# Substitutions at a Nanobody–Rof Interface

The target is Rof, a transcriptional antiterminator from Leptolyngbya, shown here perhaps as a single domain. Rof proteins are known for inhibiting the termination factor Rho.

Target sequence: MQPYQPIRCDLYDELVLLAMRHQSCTIVYQDAAHQKIVLEAQIVDVYSQNKQEFLRLQSGTILRLDTLVQVNQLKFKDGSGDFGNF

The binder is a nanobody.

Starting binder sequence: QVQLVESGGGLVQAGDSLRLSCAASGRTSSNLAAGWFRQALGKEREFVAVILLNVDFEYYTDSVKGRFTISRDNAKNTVYLQMNSLKPEDTAVYYCARASRNDLQPPSSPDSYDYWGQGTQVTVSS

Numbering is sequential along each chain, not an antibody scheme. Every structure and every binding outcome here is computed; none is measured.

The site centres on the target strand from Gln35 to Glu40, where greasy Ile37, Val38 and Leu39 sit between polar or charged neighbours. Thr26, Val28, Val69, Gln70 and nearby loops complete it. In the starting model, binder CDR3 runs along this strand, with backbone hydrogen bonds from Asn102 to Glu40 and Leu104 to Val38. CDR2 contributes Phe57, which covers target Val28, Lys36 and Gln70. The starting binder is the first baseline.

## 1. Trial 1

Is the Pro106→Ile variant predicted to be an improvement on the baseline?

Result: Yes, a predicted improvement, so Ile106 is carried forward. In CDR3, Pro106 rests against target Gln35. Ile106 instead forms a backbone hydrogen bond with Lys36 and reaches Val38. A greasy side chain probably suits Val38 well.

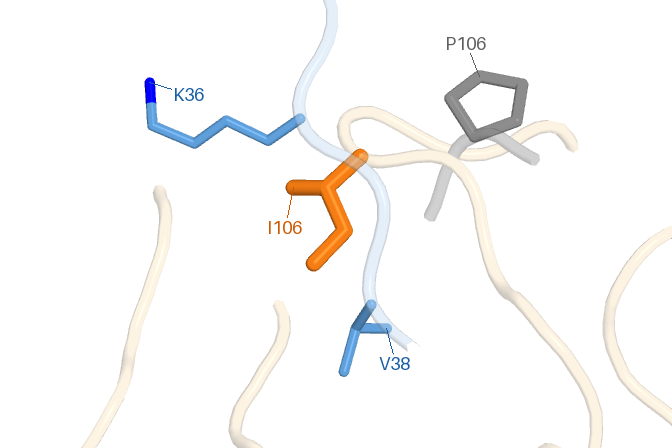
Pro106→Ile near target Lys36 and Val38, with the old side chain gray, the new one orange, the target blue, and the old binder laid onto the new pose. Throughout, dashed lines are the polar contacts of just the one model drawn; the discussion ignores those that don't recur across predictions.

## 2. Trial 2

Does the Glu58→Thr + Gln105→Leu variant lose or gain affinity relative to the baseline?

Result: It is predicted to gain affinity, and both substitutions are carried forward. Residue 58, in CDR2, has no steady target contact before or after. In CDR3, Gln105 hydrogen-bonds to target Gln35 and touches Ile37; Leu105 gives up that bond but lies against both residues. Asp103 also gains a backbone bond with Val38. Leucine's greasy side chain may suit Ile37 better, though the pair is not separated.

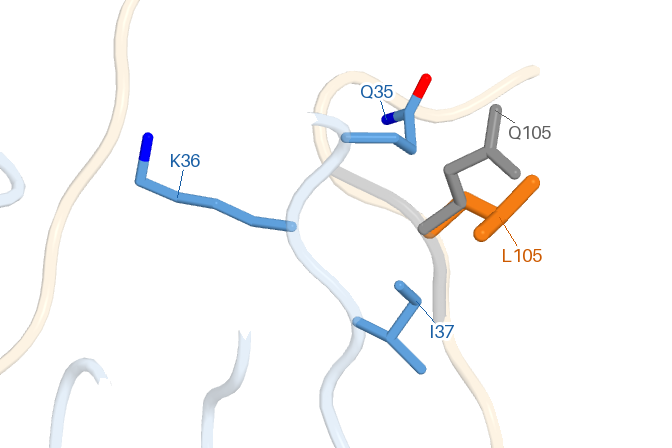
Gln105→Leu near target Gln35, Lys36 and Ile37.

## 3. Trial 3

Is the Ser100→Ala + Ile106→Asn variant likely to gain or lose affinity for the target?

Result: Likely to lose affinity, by prediction; the baseline stands. Residue 100 makes no steady contact in either form. Asn106 hydrogen-bonds to target Gln35 and touches Ile37, but Ile106's backbone bond with Lys36 and its contact with Val38 disappear. Binder Arg101 gains a salt bridge with Glu40, evidently not enough to compensate in the prediction. Losing greasy contact at Val38 may contribute.

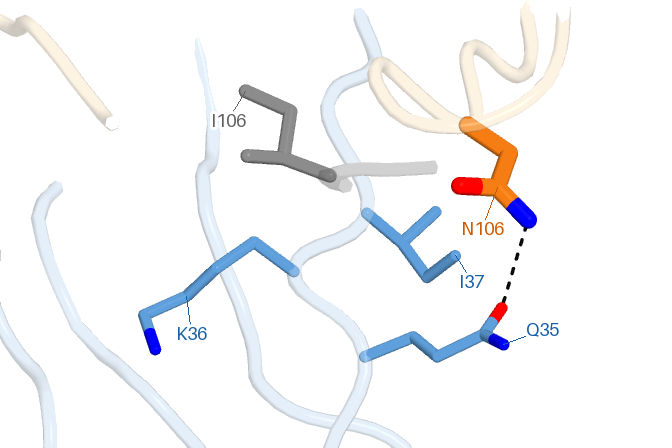
Ile106→Asn near target Gln35, Lys36 and Ile37, with the old binder laid onto the new pose.

## 4. Trial 4

Is the Asp103→Glu + Ile106→Phe variant predicted to improve on the baseline?

Result: No, it is predicted to be roughly equal, and the baseline stands. Glu103 loses Asp103's backbone bond with target Val38 and only grazes that residue. Phe106 lies against Ile37 but gives up Ile106's backbone bonds to Gln35 and Lys36. Elsewhere, Asn54 gains a hydrogen bond to Thr26 and Tyr59 meets Lys36. These gains and losses may simply offset one another.

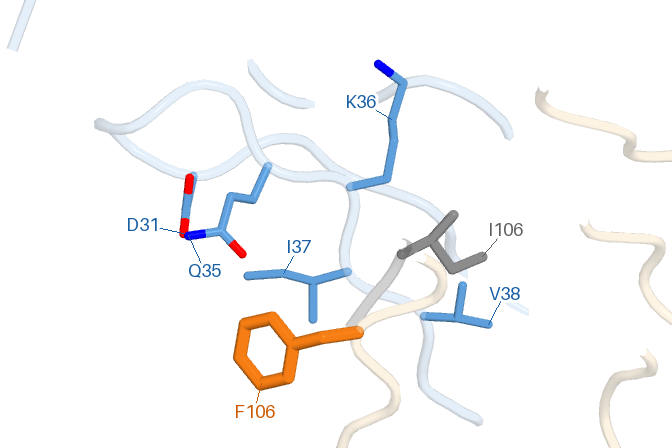
Ile106→Phe near target Gln35, Lys36, Ile37 and Val38.

## 5. Trial 5

Does the Ala33→Met + Leu104→Thr + Pro107→Leu variant lose or gain affinity relative to the baseline?

Result: It is predicted to gain affinity, and all three substitutions are carried forward. Met33, in CDR1, grazes target Val38, where Ala33 had no steady contact. Thr104 trades Leu104's backbone bond with Val38 for contact with Ile37 and Leu39. Pro107 hardly meets the target, whereas Leu107 forms a backbone bond with Lys36 and covers Lys36 and Val38. That added greasy contact may help, but the three effects are not isolated.

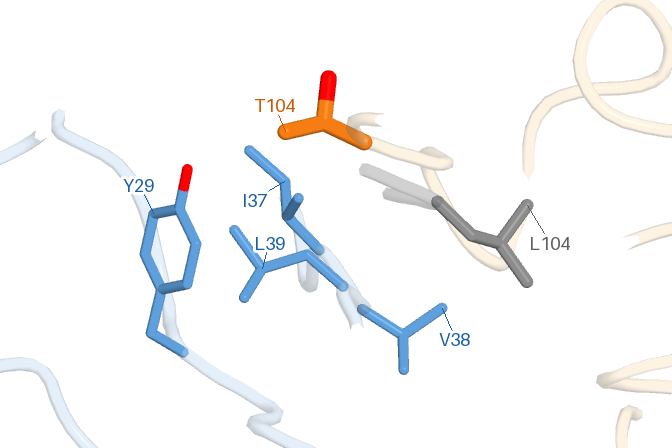
Leu104→Thr near target Ile37, Val38 and Leu39, with the old binder laid onto the new pose.

## 6. Trial 6

Is the Asp103→Arg + Ile106→Asn + Pro110→Glu variant likely to gain or lose affinity?

Result: Likely to gain affinity, by prediction; all three substitutions are carried forward. Residue 103 grazes target Val38 and Leu39 in both forms, and residue 110 has no steady contact. Residue 106 moves from Gln35 to Ile37, while binder Ser108 gains a hydrogen bond to Gln35. These modest changes do not fully explain the result. Replacing a negative charge with a positive one in the neighbourhood of acidic Glu40 may help.

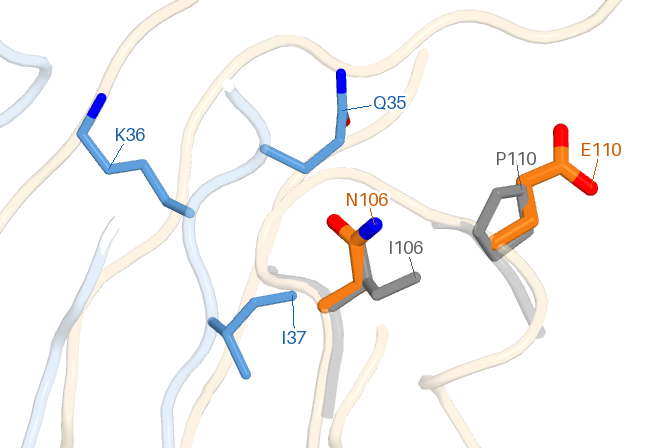
Ile106→Asn and Pro110→Glu near target Gln35, Lys36 and Ile37.

## 7. Trial 7

Is the Leu32→Phe + Asp56→His + Thr104→Phe variant predicted to improve on the baseline?

Result: No, it is predicted to be a large step backward, and the baseline stands. Phe32 keeps Leu32's contacts with target Val38 and Glu40. His56 keeps the backbone bonds to Gln70 and Gln73 but loses side-chain contact with Gln73. Phe104 adds Ile37 to Leu39, yet neighbouring Leu105 comes away from Val38. The added aromatic bulk may disturb the fit, though no single substitution can be blamed.

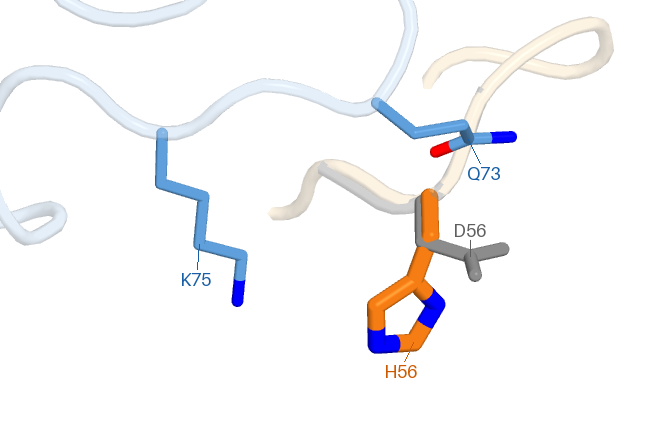
Asp56→His near target Gln73 and Lys75.

## 8. Trial 8

Does the Met33→Ile variant lose or gain affinity relative to the baseline?

Result: It is predicted to lose affinity; the baseline stands. Both side chains only graze target Val38, but binder Leu52 loses its contact with that residue. Isoleucine is branched where methionine is slender, which may disturb the packing nearby. This substitution is tested alone, so the predicted loss belongs to it.

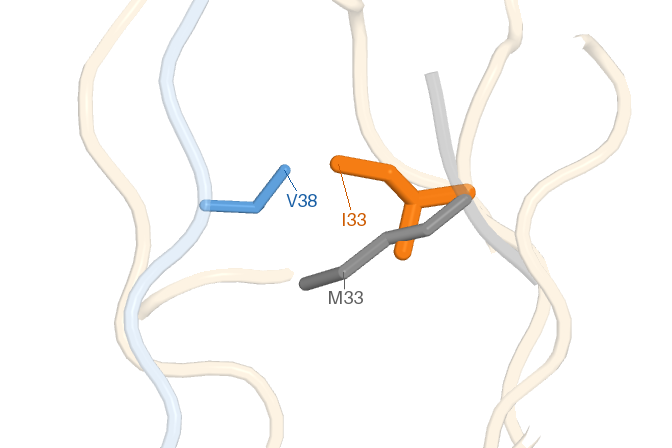
Met33→Ile near target Val38.

## 9. Trial 9

Is the Phe57→Leu + Leu105→Val variant likely to gain or lose affinity?

Result: Likely to lose a large amount of affinity, by prediction; the baseline stands. In CDR2, Phe57 covers target Val28, Val69, Gln70 and Gly79, while Leu57 keeps only Gln70. Neighbouring Asp56 also loses its bonds to Gln70 and Gln73. Val105 retains Leu105's contacts with Val38. The smaller, non-aromatic Leu57 probably covers too little surface, although the pair is not separated.

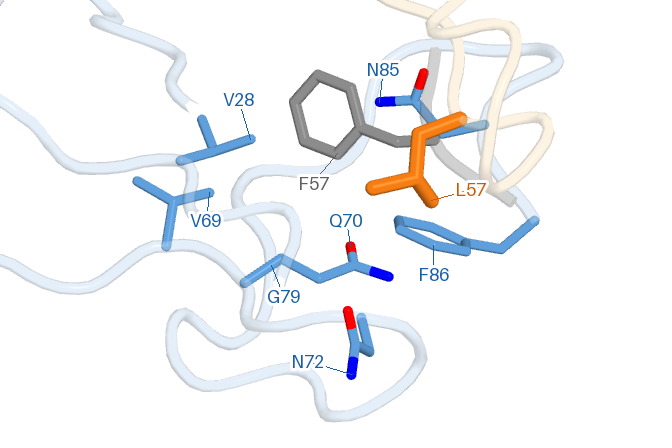
Phe57→Leu near target Val28, Val69, Gln70 and Gly79.

## 10. Trial 10

Is the Leu105→Arg + Asn106→Pro + Leu107→Pro variant predicted to improve on the baseline?

Result: No, it is predicted to be a large step backward, and the baseline stands. Arg105 loses both the backbone bond and the side-chain contact that Leu105 makes with target Val38. Pro106 swaps Ile37 for Gln35. Pro107 loses the backbone bond with Lys36 and barely meets the strand. Charged arginine is probably a poor replacement for leucine at Val38, but the three changes arrive together.

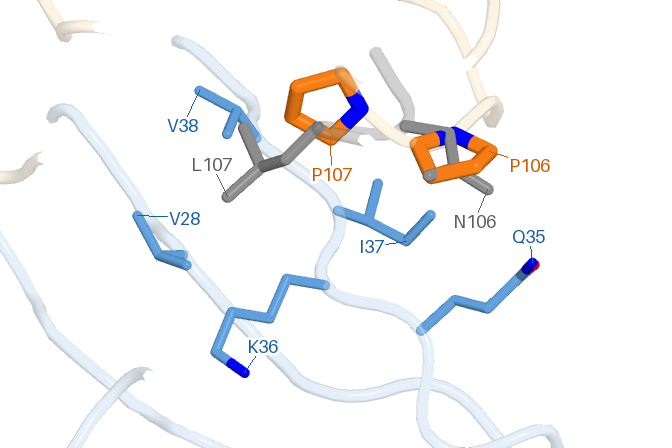
Asn106→Pro and Leu107→Pro near target Gln35, Lys36, Ile37 and Val38.

## 11. Trial 11

Does the Asn102→Gly + Arg103→Glu + Asn106→Pro variant lose or gain affinity relative to the baseline?

Result: It is predicted to lose affinity; the baseline stands. Gly102 and Glu103 make only light contacts, as their predecessors do, and Pro106 still meets target Ile37. Around them, Arg101 loses side-chain contact with Glu40, Leu105 with Val38, and Ser108 its bond to Gln35. A negative charge at 103, near Glu40, may be unfavourable, but the substitutions are not separated.

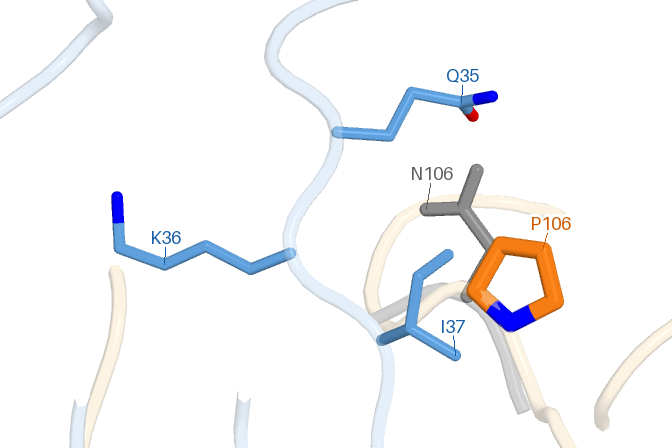
Asn106→Pro near target Gln35, Lys36 and Ile37.

## 12. Trial 12

Is the Leu105→Ile variant likely to gain or lose affinity?

Result: Likely to lose affinity, by prediction; the baseline stands. Ile105 keeps both the backbone bond and the side-chain contact with target Val38. The listed losses lie elsewhere: Phe57 leaves Val69, and Ser108 loses its bond to Gln35. The two side chains are equally greasy, so their different branching may matter.

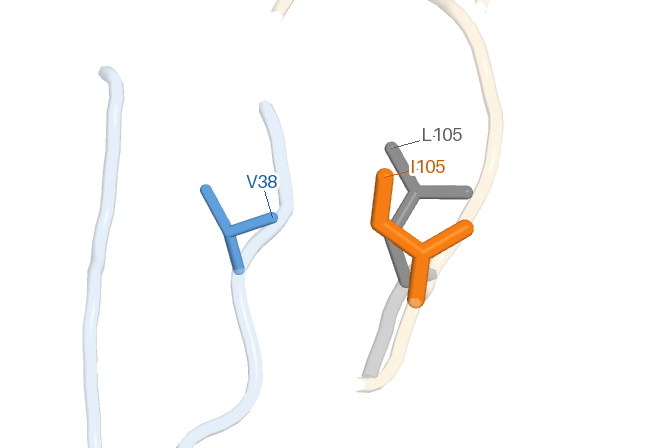
Leu105→Ile near target Val38.

## 13. Trial 13

Is the Tyr59→Ile + Leu105→Ile + Leu107→Trp variant predicted to improve on the baseline?

Result: No, it is predicted to be a large step backward, and the baseline stands. Beforehand, Tyr59 touches target Lys36 and Ser80, while Leu105 and Leu107 hold the strand at Lys36 and Val38. Afterwards the model gives no reliable placement for these residues, so contacts cannot explain the fall. Leu105→Ile alone brings a smaller predicted loss, but the rest cannot be divided between the other two.

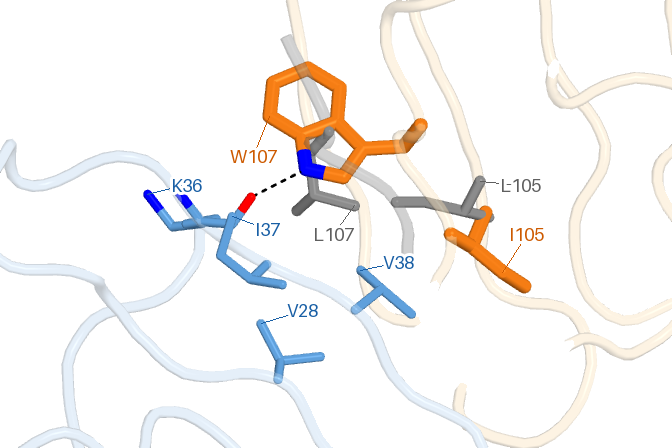
Leu105→Ile and Leu107→Trp near target Lys36, Ile37 and Val38.

## 14. Trial 14

Does the Arg103→Ile + Thr104→Leu + Leu107→Asp variant lose or gain affinity relative to the baseline?

Result: It is predicted to lose a large amount of affinity; the baseline stands. Ile103 gains a backbone bond with target Val38, and Leu104 shifts from Leu39 to Gln35 and Ile37. Asp107, however, has no steady contact, and Arg101 loses its salt bridge with Glu40. A short, charged aspartate probably cannot replace leucine's greasy contact with Val38, though the other changes may also contribute.

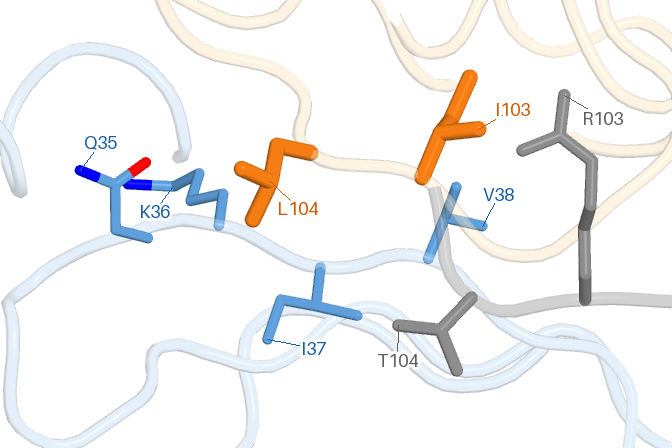
Arg103→Ile and Thr104→Leu near target Gln35, Ile37 and Val38, with the old binder laid onto the new pose.

## 15. Trial 15

Is the Thr58→Glu + Asn106→Ile + Leu107→Ala variant likely to gain or lose affinity?

Result: Likely neither; predicted affinity roughly holds, and the baseline stands. Residue 58 still makes no steady contact. Ile106 touches target Gln35 as well as Ile37. Ala107 keeps the backbone bond and contact with Lys36 but no longer reaches Val38, which Met33 now meets. That exchange may soften the cost of the smaller side chain.

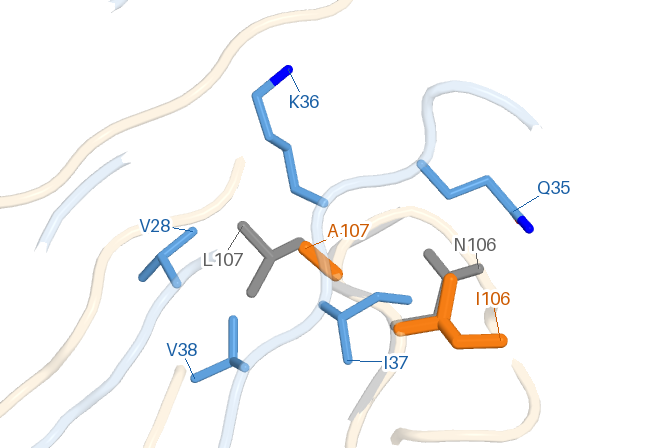
Asn106→Ile and Leu107→Ala near target Gln35, Lys36, Ile37 and Val38.

## 16. Trial 16

Is the Phe57→Ser + Arg101→His + Leu105→Pro variant predicted to improve on the baseline?

Result: No, it is predicted to be a large step backward, and the baseline stands. Ser57 hydrogen-bonds to target Gln70 but abandons Val28, Val69 and Gly79. His101 loses Arg101's salt bridge with Glu40. Pro105 keeps its contacts with Val38, yet the whole pose shifts. Small, polar serine probably cannot cover the greasy patch that phenylalanine fills, although the three effects remain mixed.

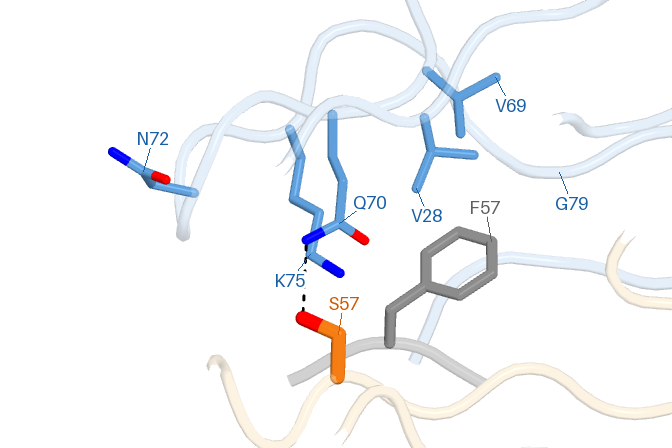
Phe57→Ser near target Val28, Val69, Gln70 and Gly79.

## 17. Trial 17

Does the Thr104→Leu + Leu105→Gln + Leu107→Pro variant lose or gain affinity relative to the baseline?

Result: It is predicted to lose a large amount of affinity; the baseline stands. Leu104 adds target Ile37 to Leu39. Gln105 keeps the backbone bond with Val38 but loses the side-chain contact, while Pro107 keeps Val38 but loses the backbone bond with Lys36. Polar glutamine is probably a weaker match for Val38, though its share of the loss is unknown.

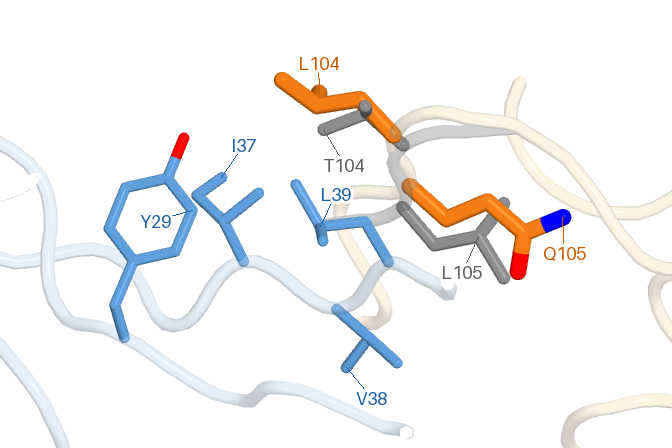
Thr104→Leu and Leu105→Gln near target Ile37, Val38 and Leu39.

## 18. Trial 18

Is the Asn106→Pro variant likely to gain or lose affinity?

Result: Likely to lose affinity, by prediction; the baseline stands. Pro106 meets target Gln35 instead of Ile37. Met33 gains contact with Val38, but Asn54 loses its bond to Thr26, and Arg101 its side-chain contact with Glu40. Proline's rigidity may unsettle the loop. Tested alone here, the substitution may also account for part of the predicted losses in trials 10 and 11.

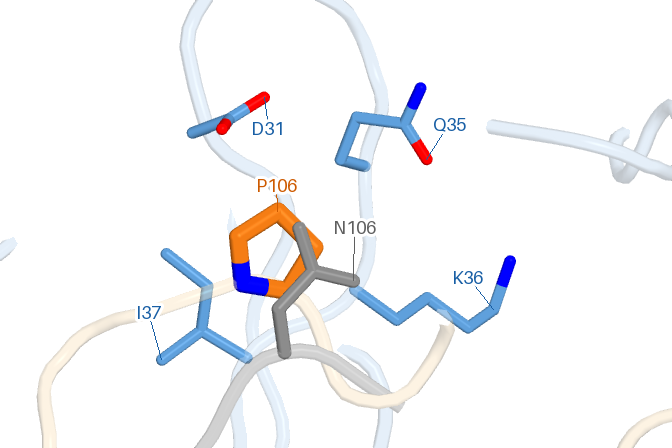
Asn106→Pro near target Gln35, Lys36 and Ile37.

## The best design

The overall best is the variant from trial 6, predicted to bind far better than the starting binder.

Final binder sequence: QVQLVESGGGLVQAGDSLRLSCAASGRTSSNLMAGWFRQALGKEREFVAVILLNVDFTYYTDSVKGRFTISRDNAKNTVYLQMNSLKPEDTAVYYCARASRNRTLNLSSEDSYDYWGQGTQVTVSS

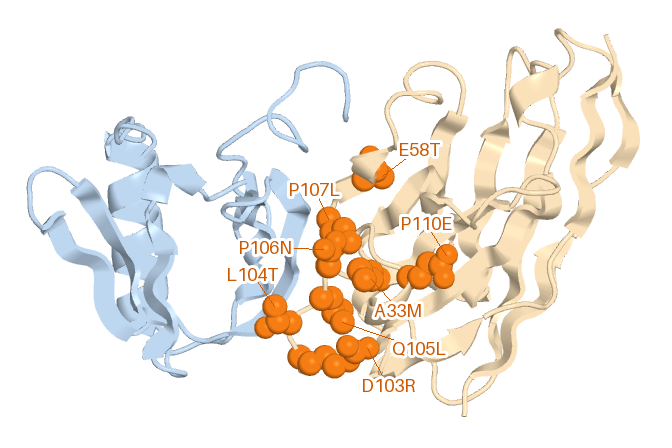
The whole final complex, with the target pale blue, the binder pale orange, and side chains that differ from the start shown as orange spheres.

## What this target wants from a binder

The predictions favor a CDR3 that holds the target strand through its backbone while placing greasy side chains on Val38. Leucine at 105 is the clearest case: isoleucine alone is predicted to be worse, and valine, arginine, proline and glutamine all appear in variants with large predicted losses. Leucine at 107 adds a backbone bond with Lys36 and contact with Val38. Alanine is tolerated there in one combination, while proline, aspartate and tryptophan appear only in combinations that fall far.

CDR2 needs a large aromatic at 57 to cover Val28, Val69 and Gln70; leucine and serine both accompany large predicted losses, though never alone. At 33, methionine is favored over isoleucine.

Position 106 depends on its surroundings. Isoleucine beats proline in the starting binder, asparagine beats proline in the best design, and isoleucine or phenylalanine can roughly hold affinity in company. Proline is the residue to avoid there.

Near acidic Glu40, the predictions favor positive charge: Arg101 forms a salt bridge, and arginine at 103 arrives with a gain. The evidence at 103 is tentative, because every substitution there comes with others. The same doubt applies to threonine at 104, where larger leucine and phenylalanine appear only in variants that fall far. Positions 58 and 110 make no steady contact, so their effects remain unexplained.